An arginine on one of the target's helices offers a binder both a positive charge and hydrogen-bond donors, within a site rich in aromatic rings and glutamates. The target is a GNAT acetyltransferase domain-containing protein from Prolixibacteraceae, and its partner is a 64-residue minibinder with three helices and a trailing loop.

Target sequence: MNSKIIKLRKYKTFLLYLYSIFITMNISFRTINPDDLPFLIKLYRSTREEELSLTAMSEEEKQRFIEFQFNAQHAHYTNAYKDAEFNLVLINNKPAGRLYVWRTESQIRIMDIALLPEHRGKGTGTKLLQALINESKETEKKLNIHVEYYNPALRLYQRLGFKKTDDTGVYYFMERMPDQ

Starting binder: MLSKKQKKAVKEVIEKYKKKKRDELAEIVERIVEYADQKSKKTIVRLLSLVGDGVNPDGISFYI

Predicted starting complex, target first:
Amino acid sequence: MNSKIIKLRKYKTFLLYLYSIFITMNISFRTINPDDLPFLIKLYRSTREEELSLTAMSEEEKQRFIEFQFNAQHAHYTNAYKDAEFNLVLINNKPAGRLYVWRTESQIRIMDIALLPEHRGKGTGTKLLQALINESKETEKKLNIHVEYYNPALRLYQRLGFKKTDDTGVYYFMERMPDQ
Amino acid sequence: MLSKKQKKAVKEVIEKYKKKKRDELAEIVERIVEYADQKSKKTIVRLLSLVGDGVNPDGISFYI
């Protein structure tokens, strides 16, 4: 019996299927580099625009604060998660988002997933998450994320089988088991 | 009204900015927190997540 070979063939066929879905949607990935920092700052600001609007800061103060926040976040990611995969998400070969994933022997941690506003609400994020869910199943690793309390994607994560397992007062920690 | 967890998070944020000798940014964070404390629970949490990105980003935004 060659059950290991059969499982490897199924995994390889599955990877080719996911690849074809991403090609059909013109979605691709590449590792970030220092030249991407202006794009990444723009992307980060786009995820915080609503919160910034609740402050009394000038546009100059907002941009300075955002750049400081991004630089601190970026330093934390790259120092604390050195083995992580830091990808840009490209749509039609142009920077459209980021997908940062940290993998250990037992878990796949979604560190950050974000798209520019013009790319949101079109199913791209769901397809990115489904690919990670399928990797979780194939590798038998749990999949986990932190989600802000009032993040509009919270219901999407719950529909995809993520469950709240901890609460930081600002974020939920959510997990999805590989055999769900 | 800030919860106990939120008060602890705020103190950690302000202390880290002061340790970095970023007094003007610490002052901005203090203003954001004072504003947030006067608002709804939803507004408090959203503004705290904004200021938390600079010192404890493990709870990251997911916008898709």

All structures and binding outcomes here are computed, and none has been checked by experiment.

The arginine, target R48, meets S49, L50 and D53 on the binder's third helix. The second helix lies against target F65 and F68. Each mutant is made from the current lead, initially the starting binder.

## Mutant 1

Note on K41W/K42L/G59L: predicted binding falls sharply. In the starting binder, K42 rests against target Y150, K41 grazes it, and the G59 backbone hydrogen-bonds to target Y171. The mutant cannot be placed reliably on the target. The loop may need glycine's flexibility, but any of the three edits could be responsible, and all are dropped.

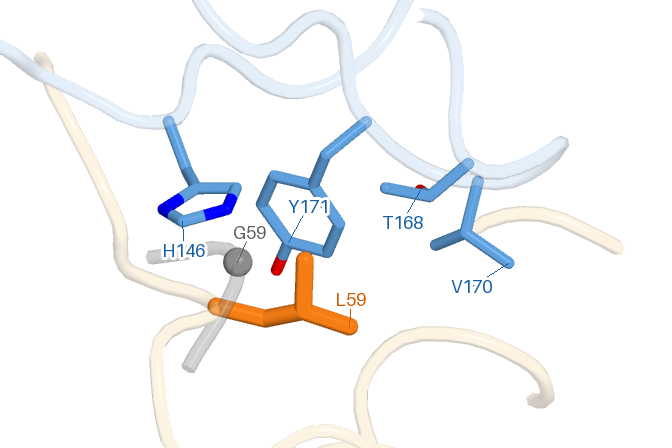
G59L near target H146, T168, V170 and Y171, with the old side chain gray, the new one orange and target residues blue. Only one of the repeated predictions is pictured each time, with dashes for its possible hydrogen bonds; only those that persist from model to model count as bonds in the text.

## Mutant 2

D58S is worth a look, because it hardly moves predicted binding. Serine keeps this loop position's backbone hydrogen bond to target H146 but loses the bond to target Y81, and binder D53 loses its bond to target Y171. Both lost bonds appear dispensable. The starting binder remains the current lead.

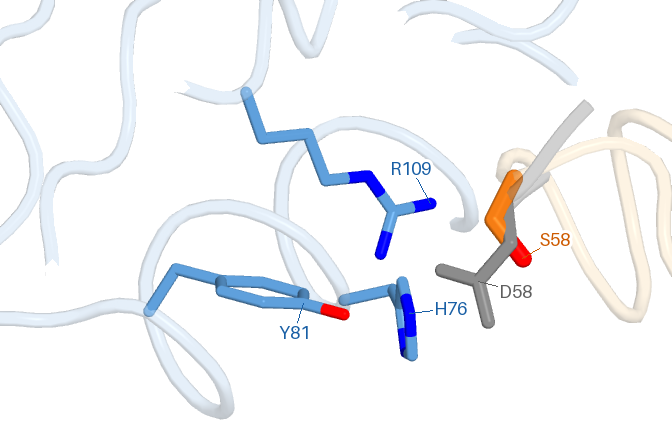
D58S with target H76, Y81 and R109.

## Mutant 3

By the model's reckoning, K5E binds about as well as the current lead. The lysine, on the first helix, touches target G169 and hydrogen-bonds to the backbone of target D167. Glutamate makes no lasting contact, so those interactions seem to contribute little. The edit is not kept.

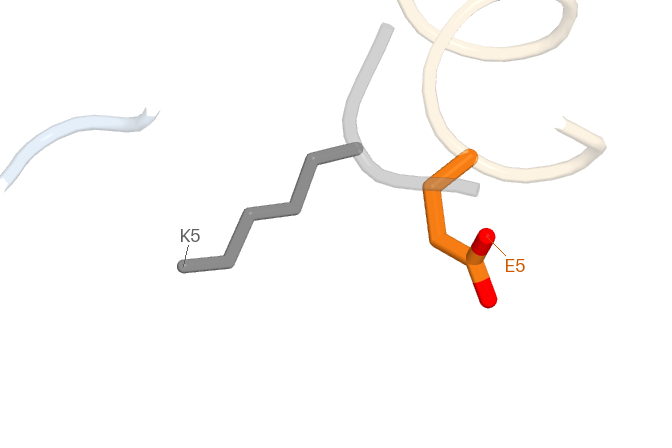
K5E, with the old binder laid onto the new pose and no target residue close enough to draw.

## Mutant 4

Note on D53P: predicted binding stays about level. Proline still touches target Y44 but gives up the salt bridge to target R48 and the hydrogen bonds to target Y44 and Y171. Elsewhere, binder I60 gains a backbone hydrogen bond to target M111, while binder Y17 and I32 lose contacts. Gains may offset losses, and D53 stays.

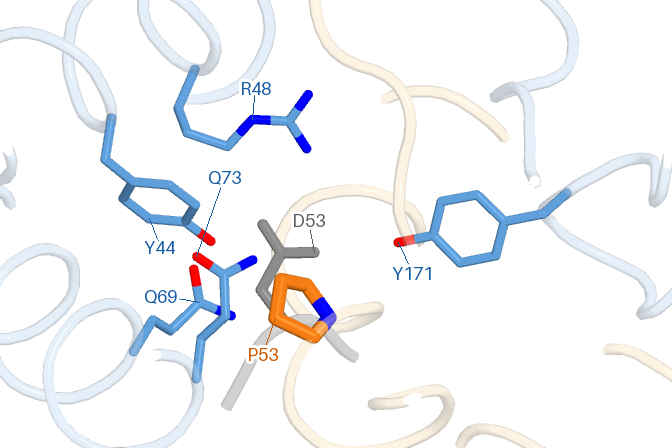
D53P among target Y44, R48, Q69, Q73 and Y171.

## Mutant 5

V45R/L47I/L50A deserves attention, because it severely impairs modelled binding. Binder V45 nestles against target Y149, Y150 and V170, and binder L50 against target R48, E51, L52 and F65, whereas binder L47 only brushes the surface. No dependable complex emerges. Crowding one nonpolar contact with arginine and hollowing out another could explain this, though the edits are not separated. None is retained.

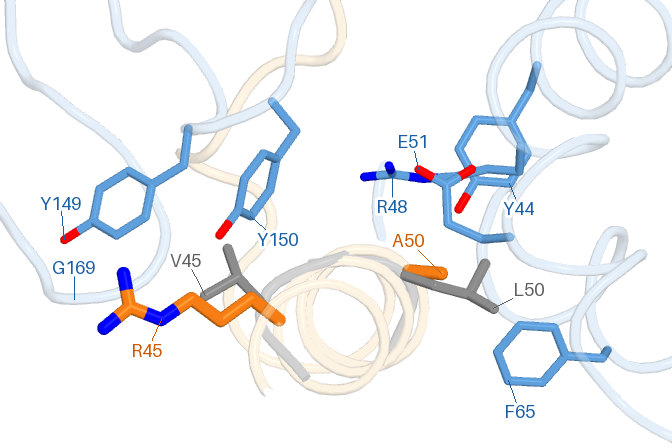
L50A and V45R with target Y44, R48, E51, F65, Y149, Y150 and G169.

## Mutant 6

By the model's reckoning, K42E/S61P is a stronger binder, and it becomes the current lead. Glutamate lies against target Y150 as lysine did. Proline removes the loop serine's hydrogen bond to target E148, which binder S49 now touches. Proline may steady the loop, but the contacts do not explain the gain or assign it to either edit.

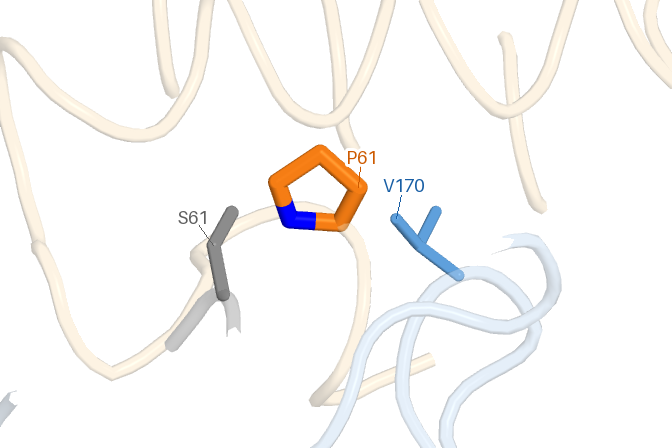
S61P near target V170, with the old binder laid onto the new pose.

## Mutant 7

Note on S49E/V51E/F62Q: predicted binding drops steeply. In the current lead, S49 hydrogen-bonds to target R48 and fits against target E148 and Y171. The binder's V51 backbone bonds to target Q69, and its F62 touches target Y171. The mutant has no trustworthy bound structure and is discarded. Crowding at position 49 and the loss of two hydrophobic side chains are both plausible causes.

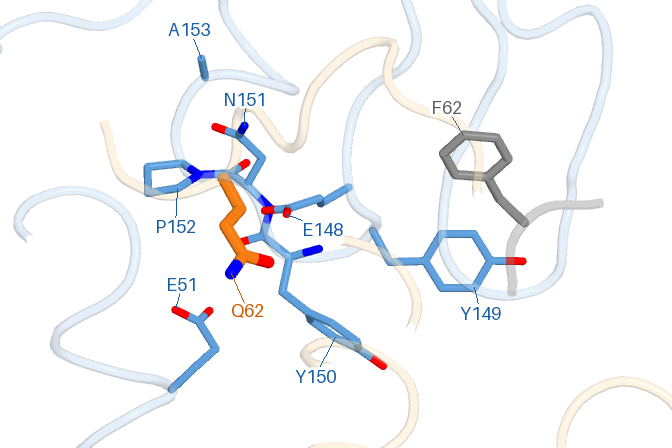
F62Q laid onto the earlier design's pose, with target E51, E148, Y149, Y150, N151, P152 and A153.

## Mutant 8

P57L is worth a look, because it leaves computed binding about the same. The loop proline rests on target H76 and Y77, while leucine finds no steady partner. Binder Q6 gains contact with target G169, perhaps compensating, although binder R31 loses its salt bridge to target E61. The current lead keeps P57.

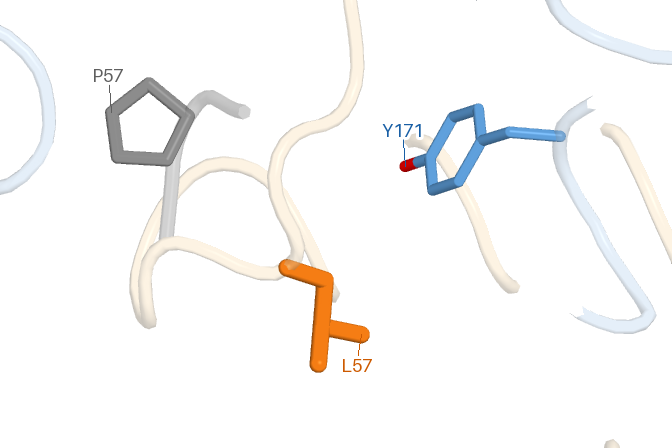
P57L and target Y171, with the old binder laid onto the new pose.

## Mutant 9

The model rates S49Q/V51S a far weaker binder than the current lead. The original residues hydrogen-bond to target R48 and Q69 respectively, and the mutant's placement is too uncertain to show what replaces those bonds. As in mutant 7, position 49 grows while position 51 turns polar, so either could be at fault. Both edits are dropped.

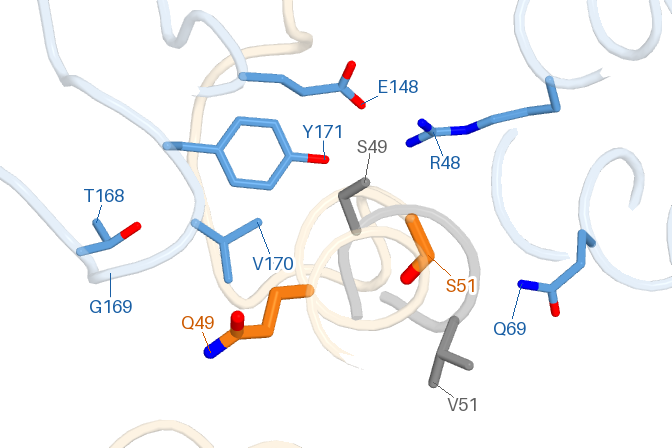
S49Q/V51S laid onto the earlier design's pose, with target R48, Q69, E148, T168, G169, V170 and Y171.

## Mutant 10

Note on V45P: predicted binding goes far down, and no reliable complex is found. This edit isolates the valine that meets target Y149, Y150 and V170. Proline lacks the amide hydrogen a helix uses and probably distorts that packing. Read alongside mutant 5, this suggests a need for a compact nonpolar side chain on an intact helix. V45 stays.

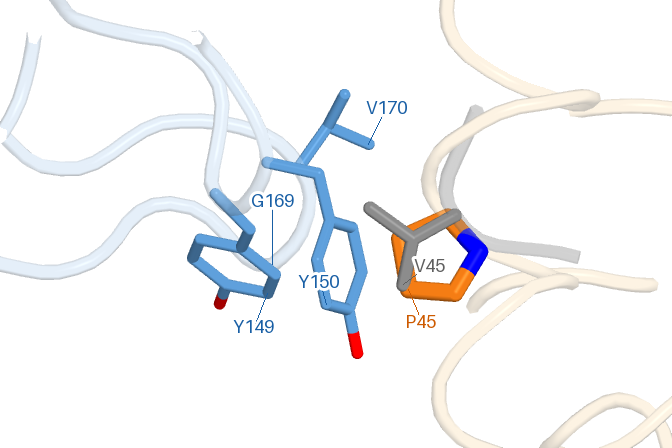
V45P beside target Y149, Y150, G169 and V170.

## Mutant 11

E42L/S49H deserves attention, because it weakens predicted binding. Leucine preserves the contact with target Y150. Histidine hydrogen-bonds to target R48, as serine did, and adds bonds to target E148, Y150 and Y171, but the binder shifts. The larger ring may push it from a better position, although E42L could also contribute. Extra hydrogen bonds do not guarantee improvement, and neither edit is kept.

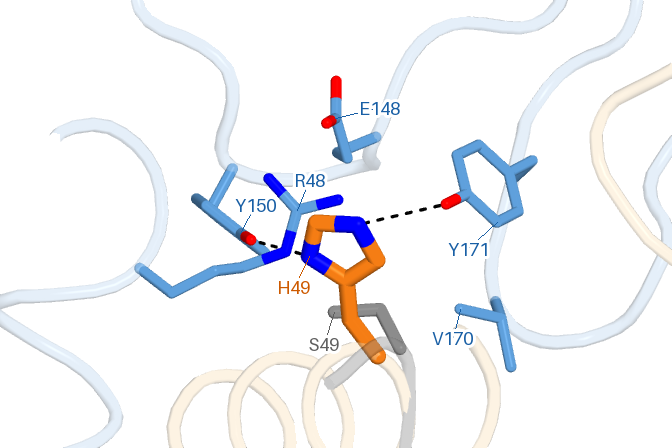
S49H among target R48, E148, Y150, V170 and Y171.

## Mutant 12

By the model's reckoning, V51I binds more strongly than the current lead, which it replaces. Both residues make the same backbone hydrogen bond to target Q69, so the contacts offer no explanation. Isoleucine is larger and better suited to a helix than valine, and may support the binder's own fold.

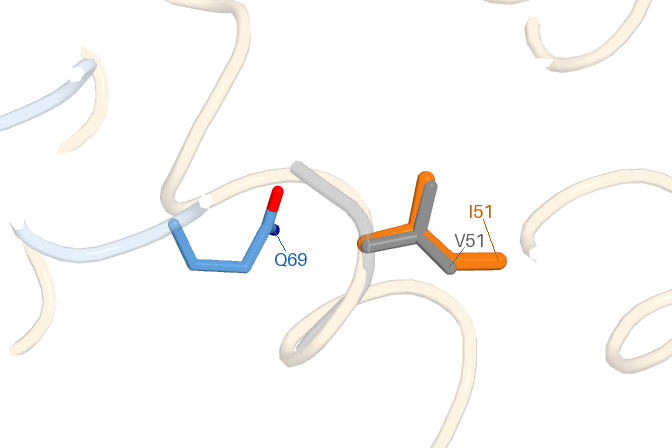
V51I beside target Q69.

## Mutant 13

Note on R31M/Y35N/F62Y: predicted binding falls heavily. Binder R31 loses its salt bridge to target E61. Binder Y35 gives up packing against target L54 and T55, along with a hydrogen bond to the L54 backbone, and binder F62 loses its contact, now with target D112. None of the replacements engages steadily. A loosened second helix is a plausible cause, though the loop edit may share the blame. All three are discarded.

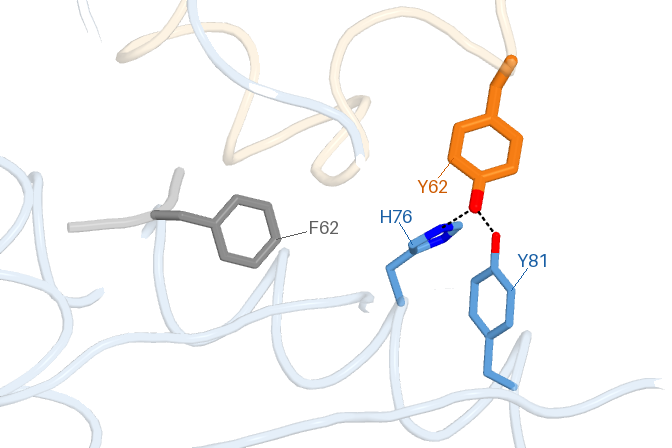
F62Y with target H76 and Y81, the old binder laid onto the new pose.

## Mutant 14

I28Y/S49A/Y63R is worth a look, because it barely changes modelled binding. Tyrosine extends position 28's reach from target F65 to M57, E61 and F68 as well. Alanine keeps the backbone hydrogen bond to target R48 but loses the side-chain one. Arginine trades contacts with target T47 and N151 for packing against target T168 and a salt bridge to target D166. The binder shifts, and gains may cancel losses. The current lead is unchanged.

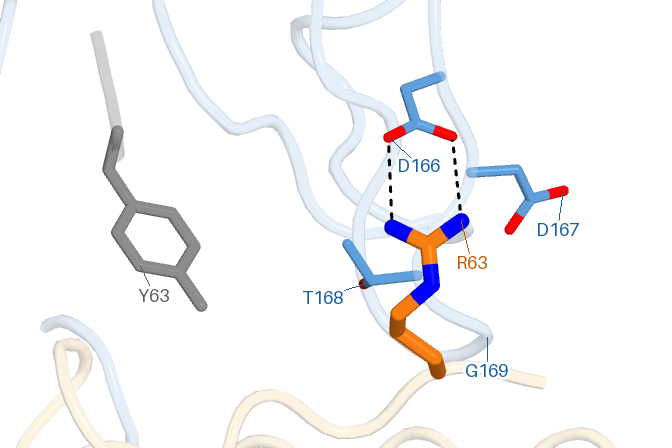
Y63R near target D166, D167, T168 and G169, with the old binder laid onto the new pose.

## Mutant 15

The model rates L25Q/I28Y/I60N a stronger binder, and it becomes the current lead. Where isoleucine touched only target F65, binder Y28 spreads across target M57, E61, R64, F65 and F68. Binder Q25 keeps leucine's contact with target F68 but not F65, and position 60 remains marginal. The pose moves, bringing backbone hydrogen bonds from binder G54 and N56 to target H76. Broader aromatic packing is an attractive explanation, but I28Y is not tested alone.

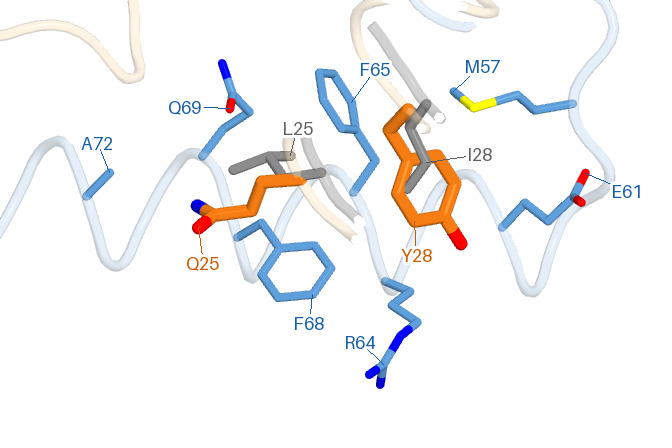
I28Y and L25Q against target M57, E61, R64, F65, F68, Q69 and A72.

## Mutant 16

Note on G59Y: predicted binding goes down. Neither residue holds a steady contact with the target, yet binder G54 and N56 lose their bonds to target H76, and binder L47 leaves target E51. Glycine may permit a loop shape that bulky residues disfavor, which also fits mutant 1. G59 stays.

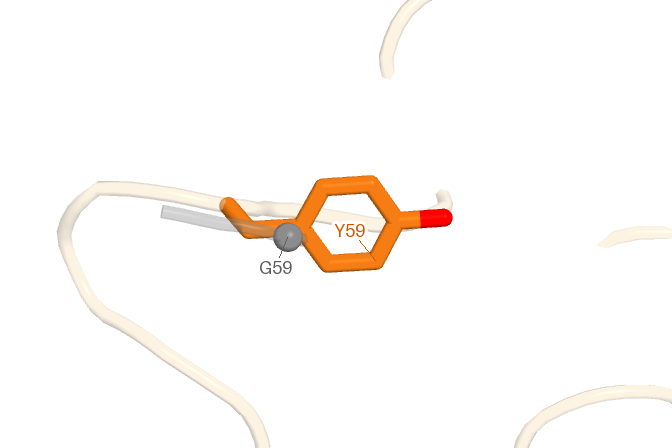
G59Y, with no target residue close enough to draw.

## The resulting design

The best design is mutant 15, which carries L25Q/I28Y/K42E/V51I/I60N/S61P. It is predicted to bind far better than the starting binder, with a confidently modelled interface.

Final binder: MLSKKQKKAVKEVIEKYKKKKRDEQAEYVERIVEYADQKSKETIVRLLSLIGDGVNPDGNPFYI

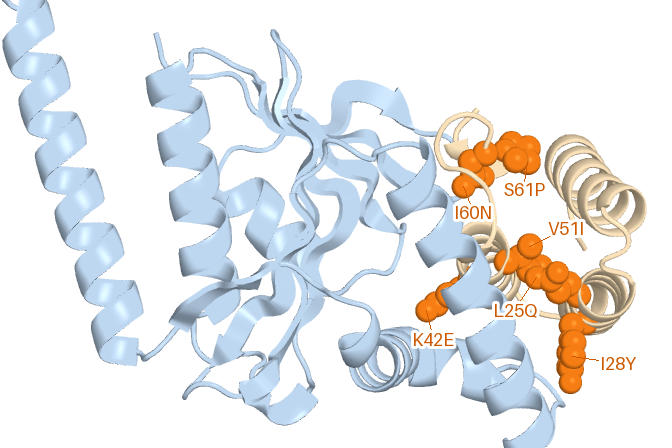
The final complex, with the target pale blue, the binder pale orange and side chains that differ from the start as orange spheres.

The predictions favor an interface carried by the binder's second and third helices. On the third, compact nonpolar V45 meets target Y149, Y150 and V170, while small S49 and hydrophobic L50 sit against target R48. Binder R46, never edited, pairs with target E50 and E51. Binder position 51 does best as isoleucine, the only improvement traced to a single edit.

On the second helix, the favored design places aromatic Y28 against target F65 and F68, positive R31 beside target E61, and aromatic Y35 on target L54, although the evidence comes from combined edits. Binder positions 5, 53, 57 and 58 each tolerate the substitution tried.

The predictions argue most directly against proline at binder position 45 and a bulky residue at 59. More tentatively, they disfavor arginine at 45, enlarging 49, shrinking 50, making 51 polar, or removing the contacts of 31 and 35 together.